# Mutating a nanobody against an alpha/beta hydrolase

Target, an alpha/beta hydrolase from Actinomycetes (possibly one domain): MAATDLGEGEGAGDLVERWGGEAGLSDVLAAHSNAGYLAPLVRETAGLDVPLVAMGAALPPAEGRYALAPPALRDMIAALADADGLLPPWTRWWPSGSLDDVVPADRLTELDAACPRLPVAYVDETFEAPKGWASRPSAYLAFGQTYAEEIEAARSWGWPVRVLDGAHLHHLHAPDEVAAAVIAVATPFVP

Starting nanobody, numbered sequentially: EVQLVESGGGLVQAGGFLRLSCELRGSVSSTATVAWFRQAPGKEREFVAGMDSKNHALEFVKGRFTISRDNAKSTVYLQMSSLKPEDTAIYFCARPTGDDLISLFYGFLYWGRGTQVTVSS

A model of the two together, with the target as the first chain:
């Protein structure tokens, strides 16, 4: 699960339902970036008994209510919304050139064309963290230190944690390395 | 050890200007990604501006505050102009754990002690 999987006009609840149907055929639920906020909901609502691998991802709290963006990020992107409340594609949230070290040069045009225009309301929606979700089989695969607070939370919950050198979208730079790392951190949990 | 040291705050009349400095000291790259935050009394800390290692900037006080850096001096600046009483706050610099602009939203390892800016009407 990744931010680029969001369909245009989809809300968070629509994604949870769609991803739950798709993930029912998988041995592992993998979530990147913002999708990390929804992955525990997907696993819970779809009744999945699979390990979660959060990779370069946000995490819900262990319990309680949460929104789908940090307040400062929400405020930044809200200023970018059009009159219908639709955000530009994710690639255009950031100043020109700022993604050069994050997105491989040969992948930027493809990513720009594939990114959906999310409604601002998506990031304002709140959810309750599923009871006991952080105690279920889970692992964290970090791309550098971007999500340092999430890395520390995962360690404190006893999750396997592996740190790869790289930026936020390291899986586009080194897809084979990332795929191997996902398999490695998930292996203790897969029968 | 990493230390962030703010300076340049003070009392200024509305319409005035100030330049804040954040010096990066210790085992931290002179090109590290840095943000400025502010906190008014009784309010939550809010993001003001940030800059990555390649000088890409996010500036929330559009048209009035500009972030810049001098890597030779390991210093990041916040140039504040057209100051208003609502800009009165303690201004903090902070270093996120990552080196890109995305990292500005997902947690900070180090905070300065802050510098007071007071704008009189």
């Amino acid at each position: 699960m990744a931010a680029t999987d969001l369909g245009e006009g989809e809300g968070a609840g629509d994604l949870v339902e769609r991803w739950g149907g798709e993930a029912g055929l998988s041995d592992v639920l993998a979530a990147h970036s913002n999708a990390g906020y929804l992955a525990p909901l997907v696993r819970e609502t779809a009744g999945l008994d699979v390990p979660l691998v959060a990779m370069g991802a946000a995490l819900p709290p262990a319990e309680g209510r949460y929104a789908l963006a940090p307040p400062a990020l929400r405020d930044m992107i809200a200023a970018l919304a059009d009159a219908d409340g639709l955000l530009p594609p994710w690639t255009r949230w950031w100043p020109s050139g700022s993604l050069d070290d994050v997105v491989p040069a040969d992948r930027l045009t493809e990513l720009d064309a594939a990114c959906p225009r999310l409604p601002v309301a998506y990031v304002d929606e709140t959810f309750e963290a599923p009871k006991g979700w952080a105690s279920r089989p889970s692992a964290y695969l970090a791309f550098g230190q971007t999500y340092a607070e999430e890395i520390e939370a995962a360690r404190s919950w006893g999750w396997p944690v592996r740190v790869l050198d790289g930026a936020h979208l390291h899986h586009l730079h080194a897809p084979d390395e990332v795929a191997a790392a996902v398999i490695a951190v998930a292996t203790p949990f897969v029968p | 050890e990493v230390q962030l040291v703010e300076s340049g705050g003070g009392l200024v009349q509305a319409g005035g200007f100030l330049r804040l400095s954040c010096e990066l000291r210790g085992s931290v790259s002179s090109t590290a990604t840095v943000a400025w935050f502010r906190q008014a009394p009784g309010k939550e800390r809010e993001f003001v501006a940030g800059m990555d290692s390649k000088n890409h900037a996010l500036e929330f006080v559009k048209g009035r505050f500009t972030i810049s850096r001098d890597n030779a001096k390991s210093t990041v600046y916040l140039q504040m102009s057209s100051l208003k009483p609502e800009d009165t706050a303690i201004y903090f610099c902070a270093r996120p754990t990552g080196d890109d602009l995305i990292s500005l939203f997902y947690g900070f390892l180090y905070w300065g002690r802050g510098t007071q800016v007071t704008v009189s009407s």

All structures and binding outcomes here were predicted by computation, and none was measured.

## Step 1: Leu101Ser

In the starting nanobody, the initial reference, CDR3 residue Leu101 packed against target Trp94 and Pro95. The prediction was that Leu101Ser greatly weakened binding. No reliable pose emerged, perhaps because small, polar serine could not cover these nonpolar rings.

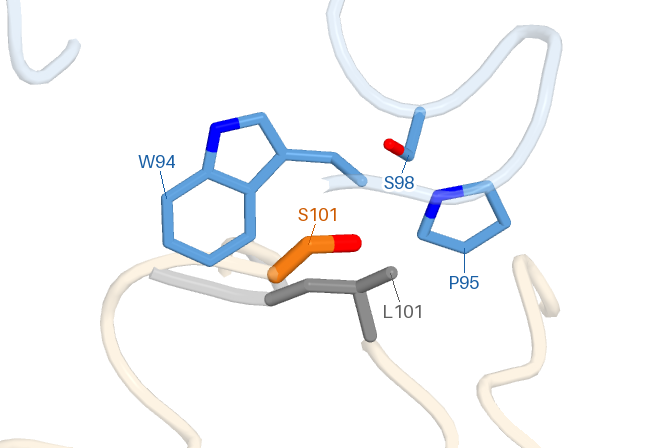
Leu101Ser beside target Trp94, Pro95 and Ser98, with the old side chain gray, the new one orange and target residues blue. These views use one predicted model apiece and draw its polar contacts as dashes; some don't hold up in repeat predictions, and the text doesn't count them.

## Step 2: Lys54Trp

Lys54, in CDR2, formed a salt bridge with target Asp101. The model suggested that Lys54Trp hardly affected recognition. Tryptophan rested against that aspartate, so packing may have offset the lost charge pair. Lys54 was retained.

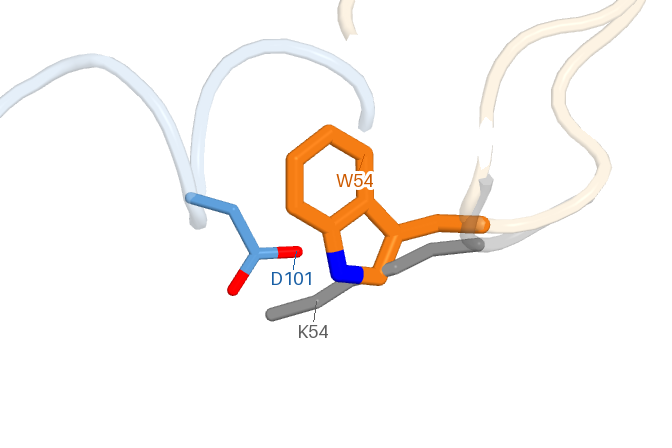
Lys54Trp beside target Asp101.

## Step 3: Leu58Val + Thr97Tyr + Asp100Ser

Leu58 (CDR2) touched target Met76 and Pro95. In CDR3, Thr97 hydrogen-bonded to the target's Gln145 backbone, and Asp100 contacted target Val102. This variant was predicted to bind about as well as the reference. Valine lost Pro95, tyrosine kept packing without the hydrogen bond, and serine only grazed Val102. Those contacts seemed dispensable, but the mutations were not kept.

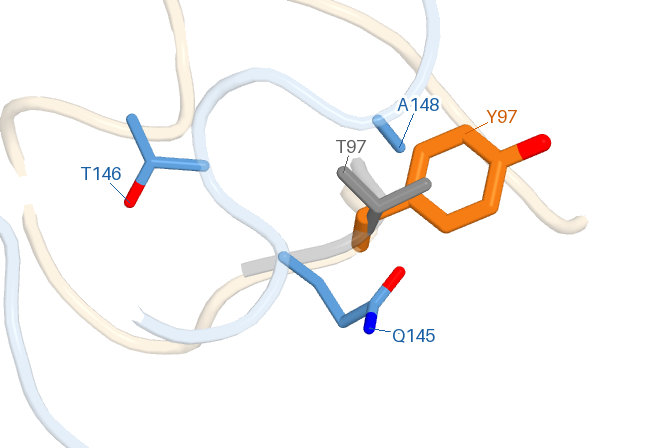
Thr97Tyr beside target Gln145, Thr146 and Ala148.

## Step 4: Leu58Met

Leu58 still lay against target Met76 and Pro95. Relative to the reference, Leu58Met made the predicted interaction stronger. Methionine kept both contacts and added target Trp94, while binder Tyr106 gained target Leu73. The longer, flexible side chain probably fitted this hydrophobic patch better in this setting. The variant became the reference.

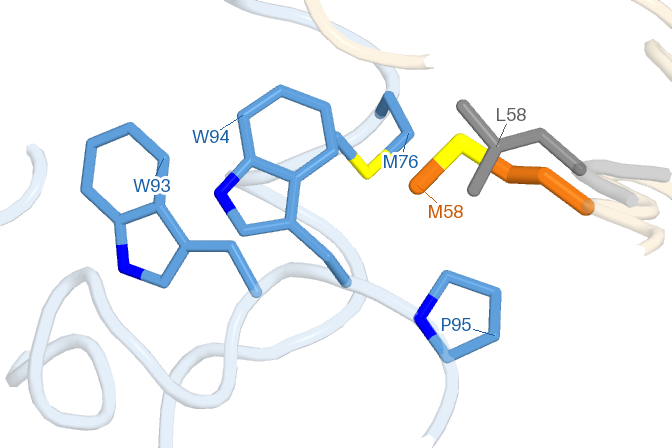
Leu58Met beside target Met76, Trp93, Trp94 and Pro95.

## Step 5: Ala57Ser

Ala57, in CDR2, only brushed target Pro95. Judged against the reference, the Ala57Ser variant's modelled hold was looser. Serine made equally little contact, leaving the decline unexplained. Alanine stayed.

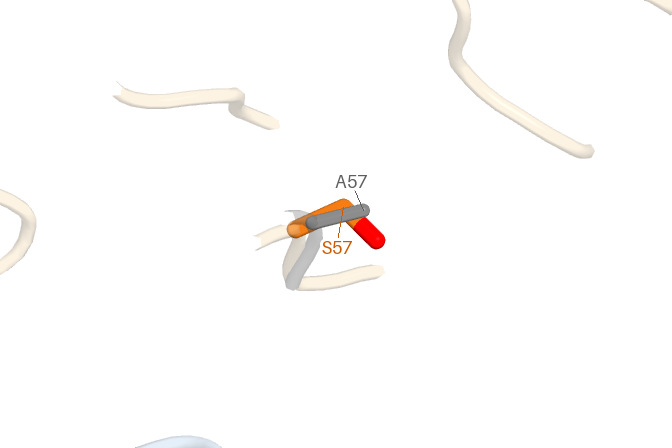
Ala57Ser, with no target residue near enough to draw.

## Step 6: Ala57Lys + Met58Lys + Phe105Leu

Ala57 bordered the patch covered by Met58, and Phe105 (CDR3) contacted target Ala72, Leu73, Met76 and Trp94. For this combination, predicted binding was far lower, with no dependable pose. Adding two charges near nonpolar surface and removing an aromatic ring could each have hurt, but their effects were inseparable.

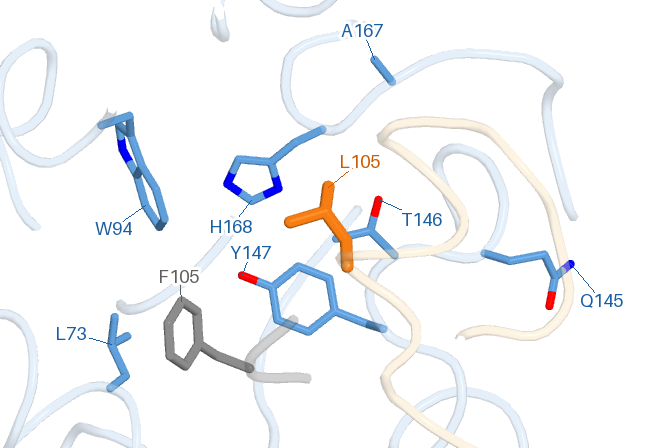
Phe105Leu, overlaid on the earlier pose, near target Leu73, Trp94, Tyr147 and His168.

## Step 7: Leu101Tyr

Leu101 sat against target Trp94 and Pro95. The expectation from modelling was that Leu101Tyr weakened binding. Tyrosine kept both contacts and added target Ser98, but binder Met58 lost Trp94 and Pro95. The ring may have crowded its neighbor. Together with the serine result, this suggested a site suited to a medium-sized hydrophobic residue.

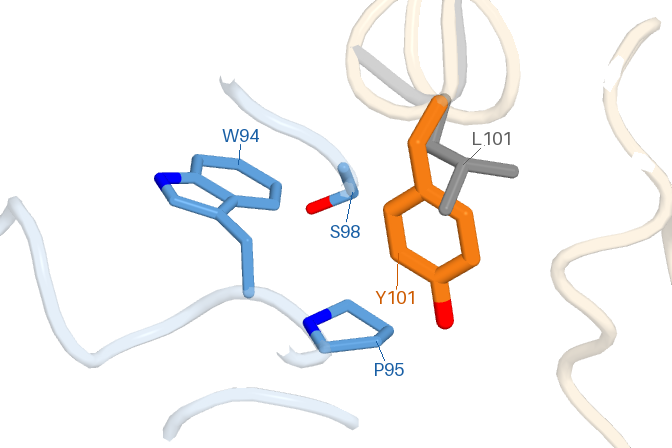
Leu101Tyr beside target Trp94, Pro95 and Ser98.

## Step 8: His56Arg + Thr97Lys + Ile102Phe

His56 (CDR2) packed against target Gly97 and Ser98, Thr97 bonded to the target's Gln145 backbone, and Ile102 (CDR3) touched target Trp90, Trp94 and His168. The model suggested that these mutations hindered recognition. Arginine gained a hydrogen bond to Gly97 and a salt bridge with target Asp101, but lysine lost Gln145, and phenylalanine traded His168 for target Leu99 and Val102. The gains apparently fell short, though no single mutation could be blamed.

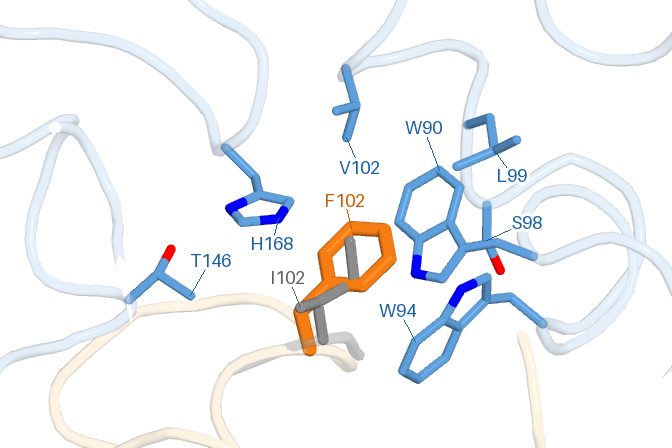
Ile102Phe among target Trp90, Trp94, Leu99, Val102 and His168.

## Step 9: Asn55Gly + Met58Leu + Thr97Val

Asn55 (CDR2) had no lasting target contact, Met58 reached target Trp94, and Thr97 bonded to the target's Gln145 backbone. This variant was predicted to bind worse. Leucine lost Trp94, reversing step 4, and valine lacked threonine's hydrogen-bonding hydroxyl. Either could have mattered, as could added loop flexibility from glycine, which also made no lasting contact.

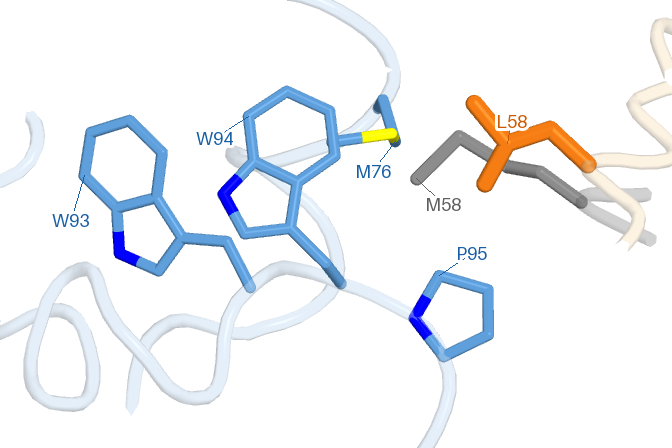
Met58Leu beside target Met76, Trp93, Trp94 and Pro95.

## Step 10: Ser103Leu

Ser103, in CDR3, scarcely reached target Thr146. Relative to the reference, Ser103Leu made the predicted interaction neither stronger nor weaker. Leucine packed against Thr146, but binder Thr97 lost its hydrogen bond and binder Asp100 approached the like-charged target Asp101. Gains and losses may have cancelled, and serine stayed.

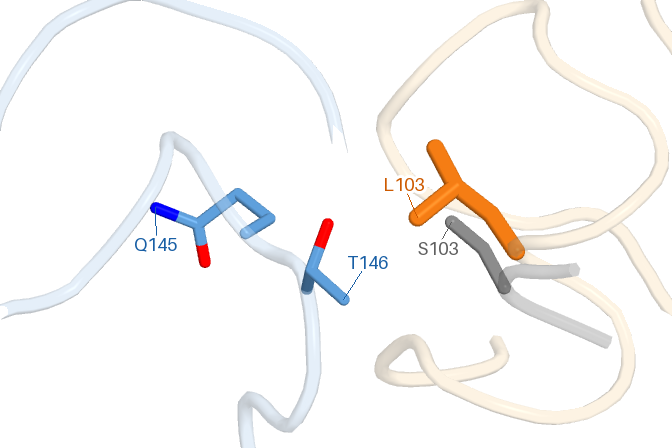
Ser103Leu beside target Gln145 and Thr146.

## Step 11: Ala57Thr + Phe105Trp + Tyr106Ile

Ala57 grazed target Pro95, Phe105 contacted target Ala72, Leu73, Met76 and Trp94, and Tyr106 (CDR3) touched target Pro70, Leu73 and Tyr147. Judged against the reference, this variant's modelled hold was firmer.

Trp105 hydrogen-bonded to target Asn34 and packed against target Ala69, Pro70, Leu73, Ile77 and Trp93. Its indole, a broad nonpolar ring system with an NH donor, plausibly suited that mixed site. Ile106 contacted target Thr146, Tyr147 and His168, while Thr57 remained peripheral. Framework Phe47 also gained a backbone hydrogen bond with target Ala72. Credit belonged to the three mutations jointly, and all entered the new reference.

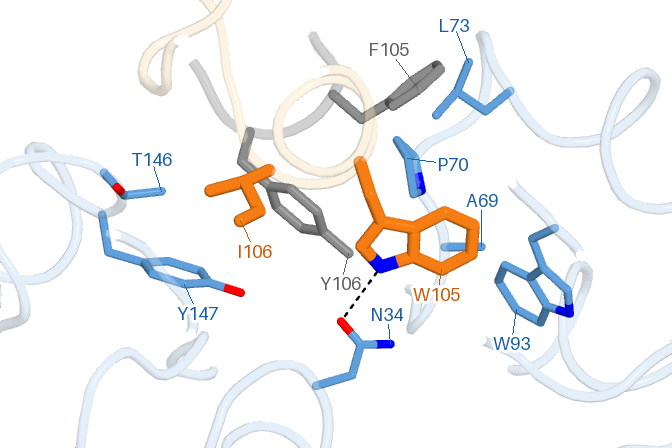
Phe105Trp + Tyr106Ile among target Asn34, Pro70, Leu73, Trp93, Thr146 and Tyr147.

## Step 12: Ile106Pro

Ile106 lay against target Thr146, Tyr147 and His168. For Ile106Pro, predicted binding was lower. Proline no longer reached His168, and its ring may also have constrained the loop beside Trp105. Isoleucine stayed.

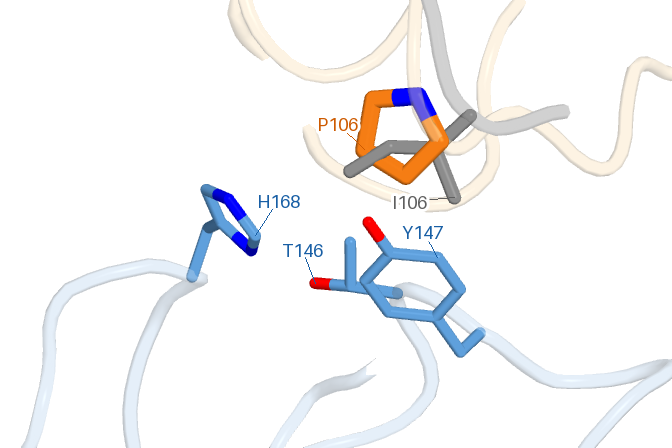
Ile106Pro beside target Thr146, Tyr147 and His168.

## Step 13: Trp105Met

Trp105 bonded to target Asn34 and packed between target residues including Leu73 and Trp93. The prediction was that Trp105Met sharply weakened binding. The pose shifted, methionine met target Leu68 and Leu118 instead, and binder Phe47 lost its hydrogen bond and packing. Hydrophobicity alone seemed insufficient here, and the large ring probably anchored the pose.

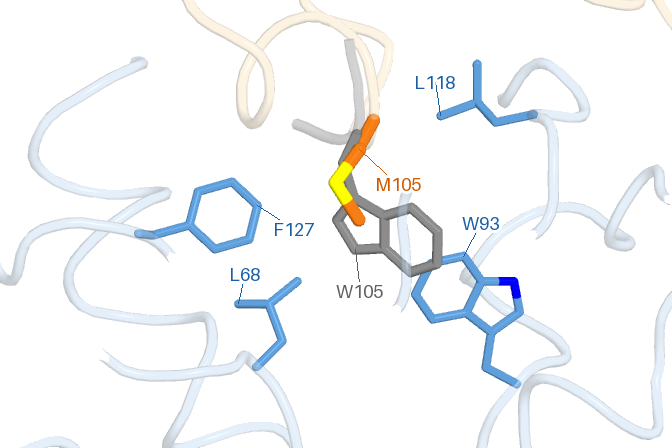
Trp105Met, with the old binder overlaid on the new pose, near target Leu68, Trp93, Leu118 and Phe127.

## Step 14: Asp52Thr + Ser103Tyr + Ile106Leu

Asp52 (CDR2) skimmed target Ser98, Ser103 skimmed target Thr146, and Ile106 contacted target Thr146, Tyr147 and His168. The model suggested that this combination hindered recognition. Threonine made no steady contact, tyrosine reached target Val102, and leucine kept isoleucine's partners, adding a backbone hydrogen bond with Tyr147. However, binder Thr97 lost its bond to Thr146, and binder Asp100 neared target Asp101. Despite a new backbone hydrogen bond there, charge repulsion may have contributed.

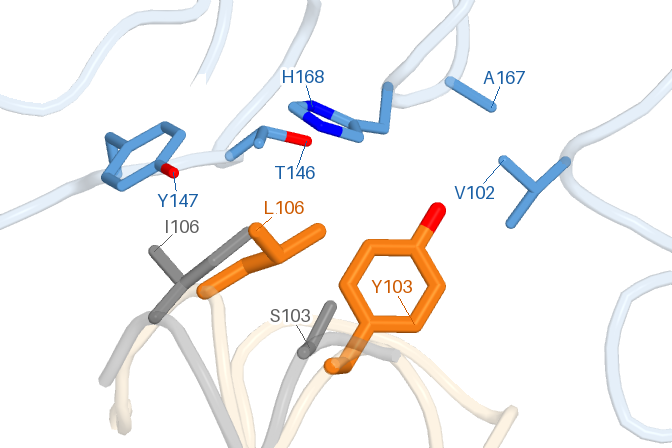
Ile106Leu + Ser103Tyr near target Val102, Thr146, Tyr147 and His168.

## Step 15: Met58Leu

Met58 covered target Met76, Trp94 and Pro95. The Met58Leu variant was predicted to bind much like the reference. Leucine now reached all three, including the Trp94 it had missed earlier, so methionine's advantage apparently depended on the surrounding design. Met58 was retained.

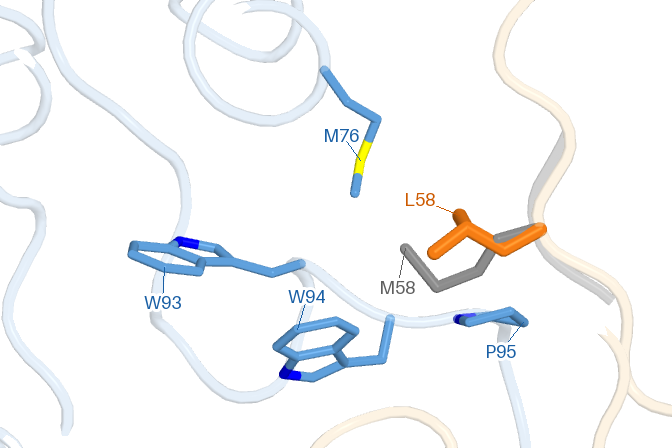
Met58Leu near target Met76, Trp93, Trp94 and Pro95.

## Step 16: Asp52Asn + Thr97Ile + Ile106Asp

Asp52 grazed target Ser98, Thr97 bonded to the target's Thr146 backbone, and Ile106 packed against target Thr146, Tyr147 and His168. Relative to the reference, these mutations made the predicted interaction far weaker. Asparagine changed little, isoleucine lost the hydrogen bond, and aspartate bonded to His168 but left Thr146. Partly burying a charge where a nonpolar residue had packed was a plausible cause, though it was not tested alone.

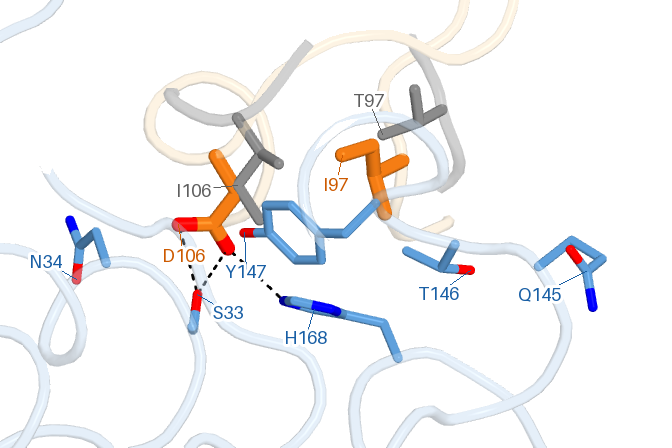
Ile106Asp + Thr97Ile near target Gln145, Thr146, Tyr147 and His168.

## The resulting design and the target's preferences

The best design came from step 11 and carried Ala57Thr + Leu58Met + Phe105Trp + Tyr106Ile. Its interface was modelled confidently, and its predicted binding far exceeded that of the starting nanobody.

Final nanobody: EVQLVESGGGLVQAGGFLRLSCELRGSVSSTATVAWFRQAPGKEREFVAGMDSKNHTMEFVKGRFTISRDNAKSTVYLQMSSLKPEDTAIYFCARPTGDDLISLWIGFLYWGRGTQVTVSS

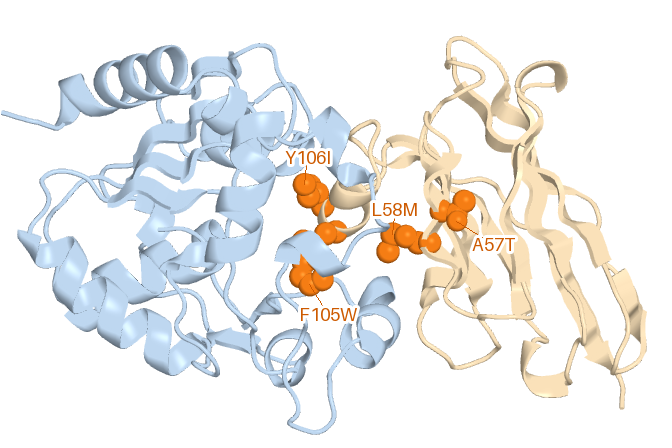
The whole final complex, with the target pale blue, the nanobody pale orange and its mutated side chains as orange spheres.

The predictions favored a largely hydrophobic interface built around binder Trp105, whose ring packed near target Leu73 and Trp93 and bonded to target Asn34. They favored methionine or, in the final setting, leucine at binder position 58, and leucine at 101, against the target patch formed by Met76, Trp94 and Pro95. Nonpolar Ile106 suited target Tyr147 and His168. Binder Ile102 covered target Trp90 and Trp94, and framework Phe47 and Phe60 lay along the target helix around Met76, although none of these three was varied alone.

Polar contacts seemed more negotiable, since the Lys54 salt bridge and the Thr97 hydrogen bond were each lost in variants with little predicted cost. The predictions disfavored serine or tyrosine at binder position 101, serine at 57, methionine at 105, proline at 106, and combinations that put a charge at 58 or 106.